The starting design was a 125-residue nanobody, modelled against a largely helical face of the phycobilisome degradation protein NblA from Cyanophyceae. All structures and binding effects described here were computed, not measured.

Target sequence: MMTPQVSAPQLSIEQIVLEIFSTRRITRTDRRRLMSMLLAKDFLSSEEQNSINRMFESLRQGAIRVVD

Starting nanobody: QVQLQESGGGTVQPGGSLKLSCSAAPELAPKGYLWGWFRQAPGQEREFVAGILLPLDSTYYADSVKGRFTISRDNAMNAVYLQMNSVKAEDTAVYYCAARRLIVSPSDPNLGFYWGQGTQVTVSS

The two are predicted to dock like this:
């Protein structure tokens, strides 16, 4: 783990997707965070696109599910 | 190559209602898309209004429109709508539909939003 930062940005798209995979659930908070980040970005990196692709494929396969 | 067509703009009285529509060619069919409505008033920066994340149907609204506007989509996910209720003078703007693919191939990566031409909404007493 990197040294903690008081004012650093807290999450990336990759980190949110990793949390979703660890819990196997997409919560309302996760969806809100993803929406906010996706709306703010002019472009998505290859890594961001890959993370999002993996999330949607896992949802399609039933490996993760939407909750609330 | 993606073409978005907005419709439904016009003049409405304060407190009234208006429904905007945005449709796209079938190649935007529902796999993983962020669709959104944005607006720009004269002399202002373009601002986010409402978005929907397909196919999850997760919605998100700017604070200024919560409880008054509703984003939705058709069953085929080839169109999205913005139901504008209880409109106010400050809602006067050009409204833009936008869409961003979220499931792409390595040979066709998502580089940003596709934008419509905009439709004018004017709230006048």
């Amino acid at each position: 783990m990197m040294t903690p930062q008081v004012s650093a940005p807290q999450l990336s798209i990759e980190q949110i997707v990793l949390e979703i995979f660890s819990t196997r659930r997409i919560t309302r908070t996760d969806r809100r965070r993803l929406m906010s980040m996706l709306l703010a970005k002019d472009f998505l990196s290859s890594e961001e696109q890959n993370s999002i692709n993996r999330m949607f494929e896992s949802l399609r396969q039933g490996a993760i599910r939407v909750v609330d | 190559q993606v073409q978005l067509q907005e419709s439904g703009g016009g003049t409405v009285q304060p407190g009234g209602s208006l429904k905007l529509s945005c449709s796209a060619a079938p190649e935007l069919a529902p796999k993983g898309y962020l669709w959104g409505w944005f607006r720009q008033a004269p002399g202002q920066e373009r601002e986010f209004v409402a978005g929907i994340l397909l196919p999850l149907d997760s919605t998100y609204y700017a604070d200024s429109v919560k409880g008054r506007f509703t984003i939705s989509r058709d069953n085929a996910m080839n169109a999205v709508y913005l139901q504008m209720n209880s409109v106010k003078a400050e809602d006067t703007a050009v409204y833009y539909c936008a869409a961003r693919r979220l499931i792409v191939s390595p040979s066709d990566p998502n580089l940003g939003f596709y934008w419509g031409q905009g439709t004018q909404v004017t709230v006048s007493s």

Numbering runs sequentially along each chain, without an antibody scheme. The binder's Leu34, Phe48, Leu53 and Tyr60 covered a greasy patch formed by the target's Met35, Leu38 and Leu39, while parts of CDR2 and CDR3 surrounded target Phe56. At the edges, binder Ser58 hydrogen-bonded to target Arg31, and binder Arg100 to the target's backbone where a helix gave way to a loop.

The first mutant had methionine in place of Leu34 and leucine in place of Val104. The predicted effect on affinity was detrimental. Leu34 had rested on target Met35, Leu38 and Leu39, and Val104 on target Gln49. Both swaps kept the side chains nonpolar, so shape may have mattered, but the mutant gave no reliable pose to inspect.

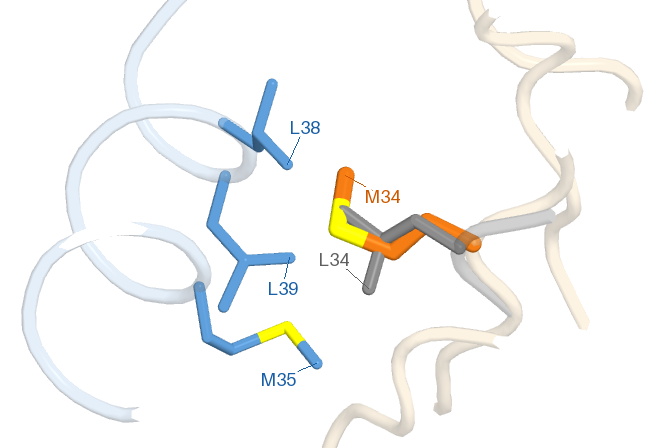
Methionine in place of Leu34 beside target Met35, Leu38 and Leu39, with the old side chain gray, the new one orange and the target's residues blue. The close-ups each come from a single predicted structure, whose polar contacts are dashed; the description keeps to bonds found in a majority of the models.

With glutamate in place of Leu34, histidine in place of Ile52 and serine in place of Gly112, the modelled grip was far looser than the starting design's. Ile52 and Gly112 had only grazed the target. The mutant could not be placed with confidence, but a charge at position 34, facing a greasy patch, was a plausible culprit.

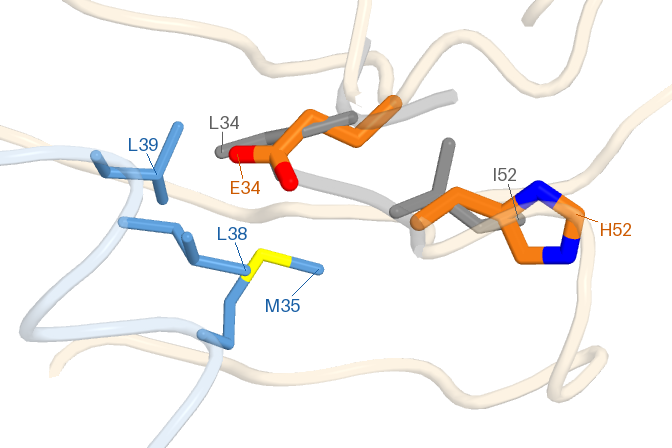
Glutamate in place of Leu34 and histidine in place of Ile52, near target Met35, Leu38 and Leu39.

In the mutant with glycine in place of Leu53, lysine in place of Arg100 and isoleucine in place of Val104, the predicted interaction was weakened. No clear pose emerged. Glycine removed a side chain that had leaned on target Met35. Lysine kept the charge but lacked arginine's broad hydrogen-bonding group, which had reached the backbone of target Leu38, Lys41 and Asp42. No one swap could be blamed.

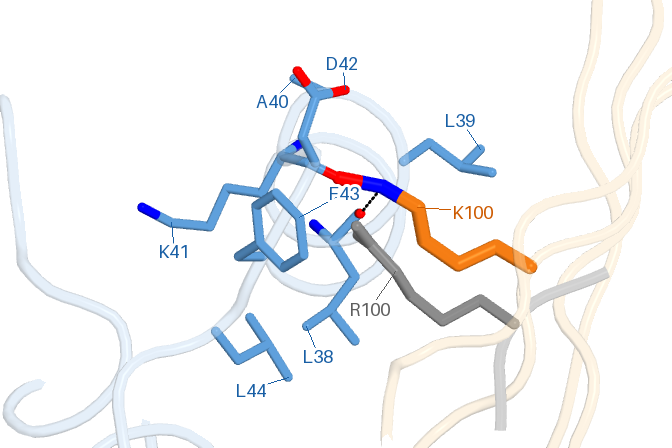
Lysine in place of Arg100, beside the target stretch from Leu38 to Leu44.

Valine in place of Arg100, with asparagine in place of Ile103, was expected to make the nanobody a far less potent binder. Valine's side chain cannot donate hydrogen bonds, and asparagine put a polar amide where isoleucine had met target Phe56. Either could have hurt, and the structure was too uncertain to tell.

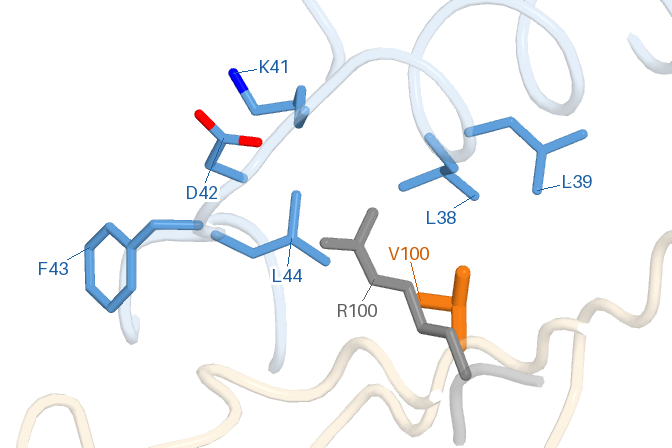
Valine in place of Arg100, near target Leu38, Lys41 and Asp42.

Next came serine in place of Arg100 and aspartate in place of Gly112. The computed effect on affinity was strongly detrimental. Serine was probably too short to stand in for arginine, and the new aspartate may have repelled target Asp42, which Gly112 had brushed. Without a trustworthy pose, both remained inferences.

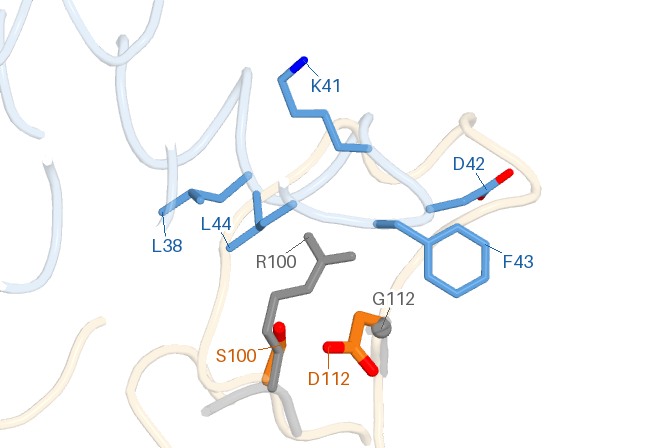
Serine in place of Arg100 and aspartate in place of Gly112, laid onto the earlier design's pose near target Leu38, Lys41 and Asp42.

With leucine in place of Asn110 and tyrosine in place of Phe113, the predicted grip was looser than before. Asn110 had made a backbone hydrogen bond with target Gln49, and Phe113 had skimmed target Leu38, Leu39 and Lys41. Those contacts offered no clear explanation, and the mutant's own placement was uncertain.

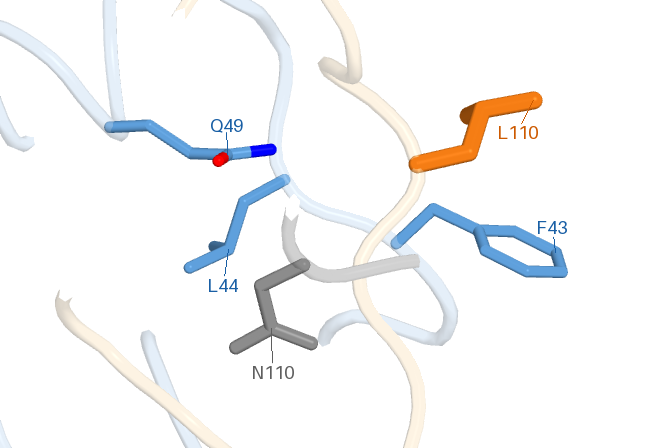
Leucine in place of Asn110, laid onto the earlier design's pose near target Phe43, Leu44 and Gln49.

In the mutant with leucine in place of Pro55, the modelled interaction was greatly strengthened. Proline had lain against target Phe56; leucine kept that contact and also reached target Leu59, apparently covering more nonpolar surface in this pose. Binder Leu56 gained a backbone hydrogen bond with target Arg31, and binder Ser58 and Phe113 settled onto target Met35 and Leu39 respectively, though binder Ile103 left Phe56. This became the best design so far and the base for further swaps.

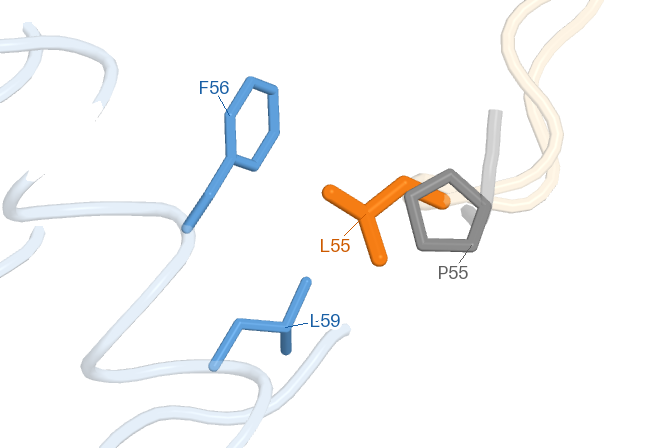
Leucine in place of Pro55, with target Phe56 and Leu59.

Glycine in place of Ser58, histidine in place of Ile103 and tyrosine in place of Gly112 were predicted to leave that design much less potent at binding. Glycine lacked the hydroxyl that could bond to target Arg31, while the other swaps put rings where contact had been light. Crowding was possible, but there was no dependable pose to show it.

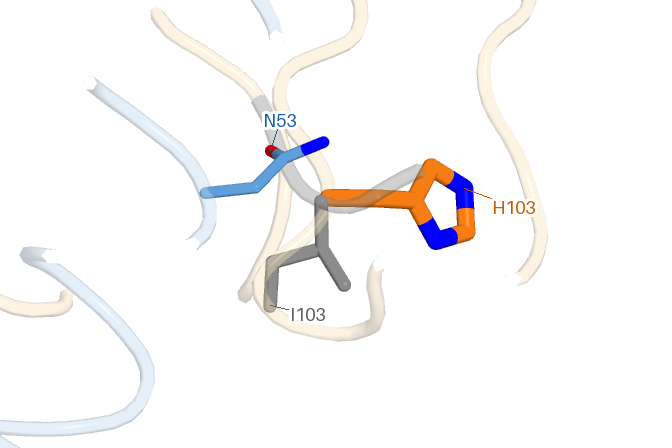
Histidine in place of Ile103, near target Asn53.

For phenylalanine in place of both Gly51 and Tyr60, the expected effect on affinity was very detrimental. Phe51 pressed on target Met35 and Leu39, which glycine had hardly reached. The ring at position 60 kept Met35 but traded target Ser36 and Leu39 for Arg31 and Arg32. Meanwhile, binder Leu53 lost target Met35, binder Leu55 lost target Leu59, and binder Leu56 lost its hydrogen bond. The added bulk may have displaced CDR2.

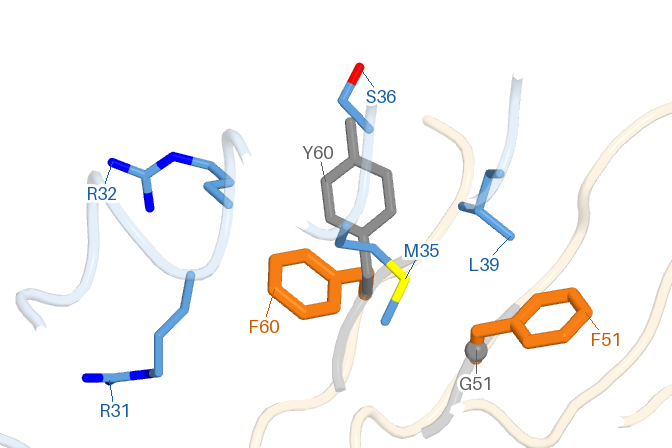
Phenylalanine in place of Tyr60 and Gly51, with target Arg31, Arg32, Met35, Ser36 and Leu39.

With arginine in place of Leu55, valine in place of Ser58 and arginine in place of Val104, the computed grip was looser than that of the best design so far. Each position gave something up. Arg55 touched target Phe56 but not Leu59, Val58 met target Arg31 without a hydrogen bond, and Arg104 kept target Gln49 but let go of Asn53.

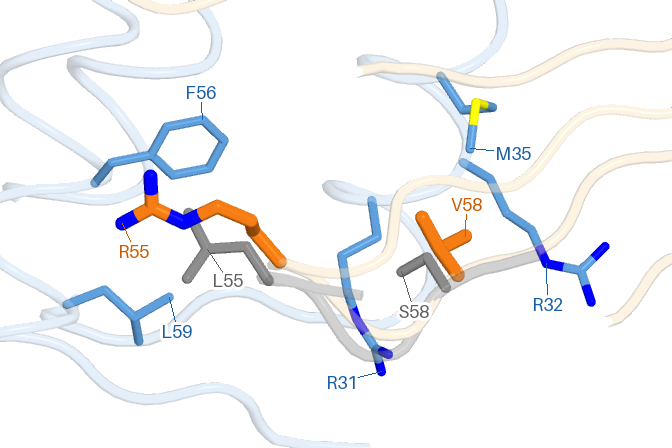
Valine in place of Ser58 and arginine in place of Leu55, near target Arg31, Met35, Phe56 and Leu59.

In the mutant with methionine in place of Leu34, alanine in place of Gly51 and histidine in place of Leu55, the predicted interaction was sharply weakened. Met34 kept leucine's partners and Ala51 reached target Leu39, but His55 missed target Leu59, and binder Lys66 came close to the similarly charged target Arg32. These changes may have contributed, though they did not clearly explain so large a drop.

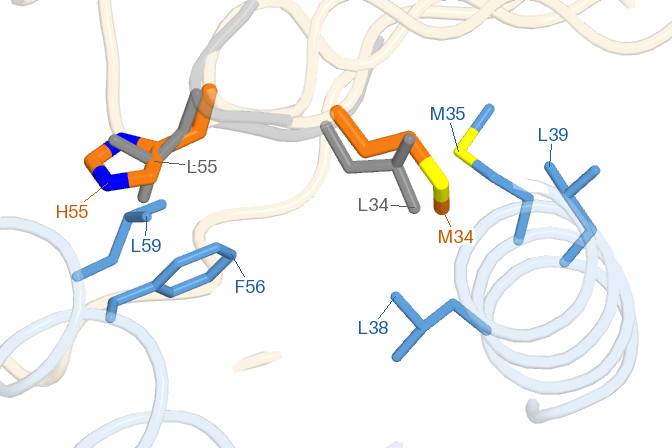
Methionine in place of Leu34 and histidine in place of Leu55, with target Met35, Leu38, Leu39, Phe56 and Leu59.

Asparagine in place of Leu111 was expected to leave the nanobody about equally potent at binding. Leucine had rested on target Gln49, whereas asparagine only brushed target Phe43. Gains elsewhere, such as binder Phe38 meeting target Leu39, seemed to offset losses, such as binder Ser58 leaving target Met35. The swap was not kept.

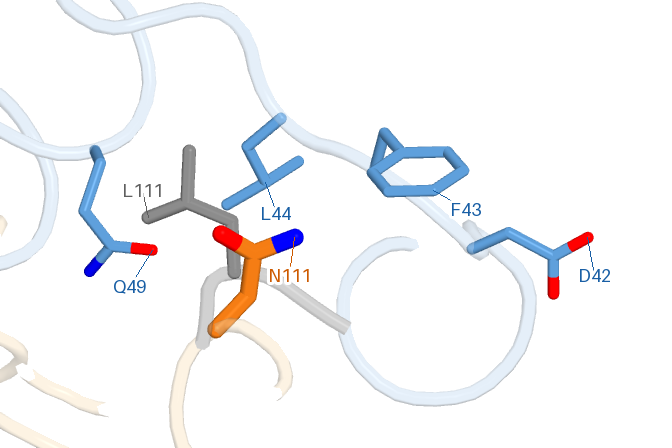
Asparagine in place of Leu111, near target Asp42, Phe43, Leu44 and Gln49.

Leucine in place of Arg101, with isoleucine in place of Leu111, had a detrimental effect on predicted affinity. Position 101 contributed little contact either way. Ile111 kept target Gln49, added Leu44 and Ser45, and paired its backbone with that of Leu44. However, CDR2 lost contacts with target Arg31, Met35 and Leu59, which perhaps outweighed the local gain.

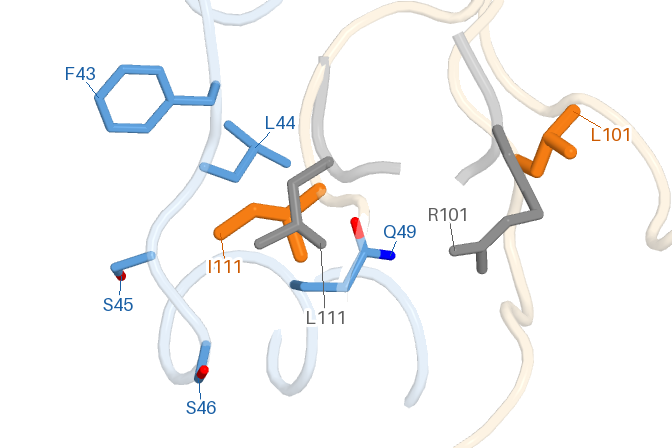
Isoleucine in place of Leu111 and leucine in place of Arg101, near target Leu44, Ser45 and Gln49.

With aspartate in place of Gly32, glutamate in place of Ser58 and isoleucine in place of Val104, the modelled grip was tighter than before. Where glycine had made no lasting contact, Asp32 formed a salt bridge with target Arg60. Glu58 turned serine's hydrogen bond with target Arg31 into another salt bridge, and Ile104 held target Asn53 while losing Gln49. Matching acids to arginines plausibly helped, though no swap was tested alone. All three were carried forward in the new best design so far.

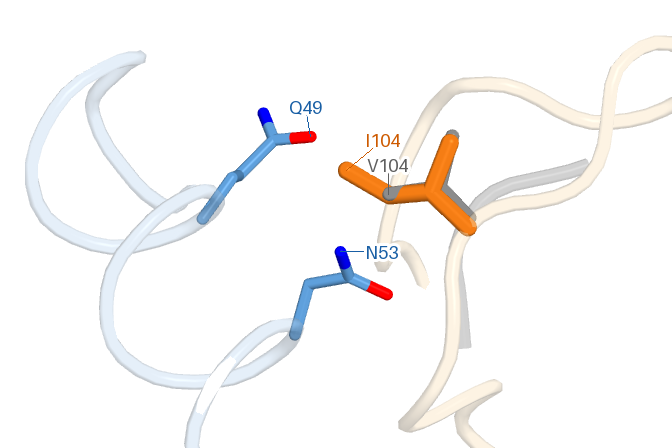
Isoleucine in place of Val104, with target Gln49 and Asn53.

In the mutant with glutamate in place of Asp32, lysine in place of Leu34 and aspartate in place of Phe113, the computed interaction was severely weakened, and no convincing pose was found. Glutamate retained the charge that had paired with target Arg60. The likelier trouble lay at positions 34 and 113, where charges replaced nonpolar side chains lying against target Leu39.

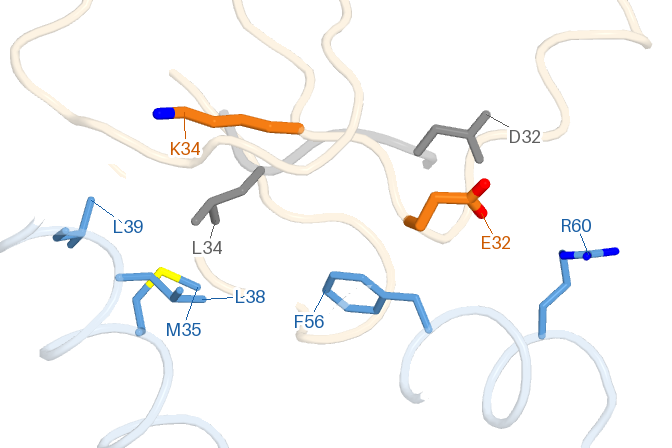
Lysine in place of Leu34 and glutamate in place of Asp32, near target Met35, Leu38, Leu39 and Arg60.

Glycine in place of Arg100 was predicted to render the nanobody far less potent at binding. Arginine had bonded to the backbone of target Leu38, Lys41 and Asp42 and lain against Leu38 and Leu44. Without it, the binder could not be reliably positioned. This lone swap isolated Arg100's importance and agreed with the earlier mutants carrying lysine, valine or serine there.

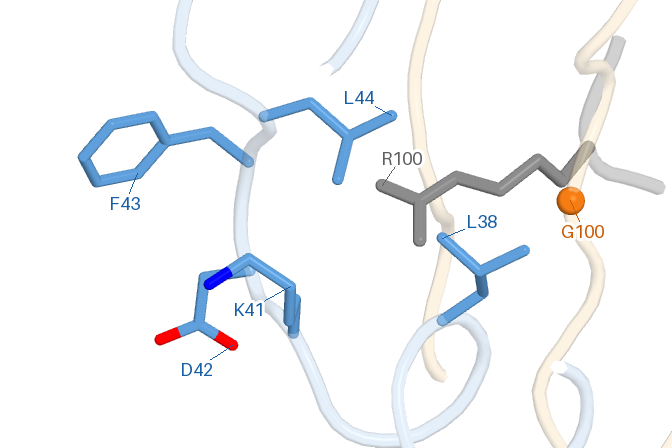
Glycine in place of Arg100, beside target Leu38, Lys41, Asp42 and Leu44.

For leucine in place of Asp32 and proline in place of Leu55, the predicted effect on affinity was beneficial, and both swaps were kept. The local contacts did not explain it. Leu32 gave up the salt bridge and found no steady partner, while Pro55 left target Leu59 and Arg60 and only grazed Phe56. But the whole pose shifted, bringing binder Tyr33 onto target Ile52 and Phe56, and binder Leu53 onto target Arg31. The value of leucine at position 55 therefore seemed to depend on its neighbours and the pose.

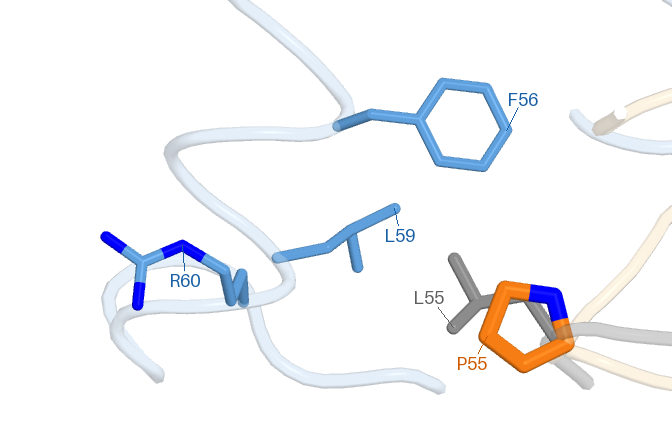
Proline in place of Leu55, with target Phe56, Leu59 and Arg60.

That mutant was the best overall, with a confidently modelled interface and far better predicted binding than the start. With Pro55 restored, it carried leucine in place of Gly32, glutamate in place of Ser58 and isoleucine in place of Val104.

Final nanobody: QVQLQESGGGTVQPGGSLKLSCSAAPELAPKLYLWGWFRQAPGQEREFVAGILLPLDETYYADSVKGRFTISRDNAMNAVYLQMNSVKAEDTAVYYCAARRLIISPSDPNLGFYWGQGTQVTVSS

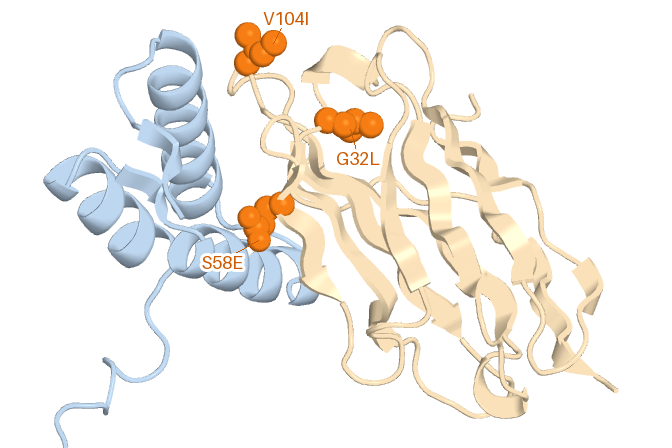
The whole final complex, with the target pale blue, the binder pale orange and side chains that differ from the start shown as orange spheres.

The predictions favored a nonpolar centre with well-matched polar edges. Binder Leu34, Phe48, Leu53, Tyr60 and Phe113 covered the target's Met35, Leu38 and Leu39 with aliphatic and aromatic side chains, while binder Tyr33, Leu53 and Leu102 gathered around target Phe56. At one edge, the predictions preferred arginine at binder position 100 to hydrogen-bond with the target's backbone. At another, an acid suited position 58, where the final glutamate formed salt bridges with target Arg28, Arg31 and Arg32. CDR3 added backbone hydrogen bonds with target Leu44 and Asn53.

Binder position 55 did well with leucine or proline depending on context, and position 111 tolerated asparagine. The clearest thing to avoid was losing Arg100. Mutants with several swaps also argued, less directly, against charges at positions 34 and 113, bulk at 51, and side chains at 58 unable to hydrogen-bond with the target's arginines.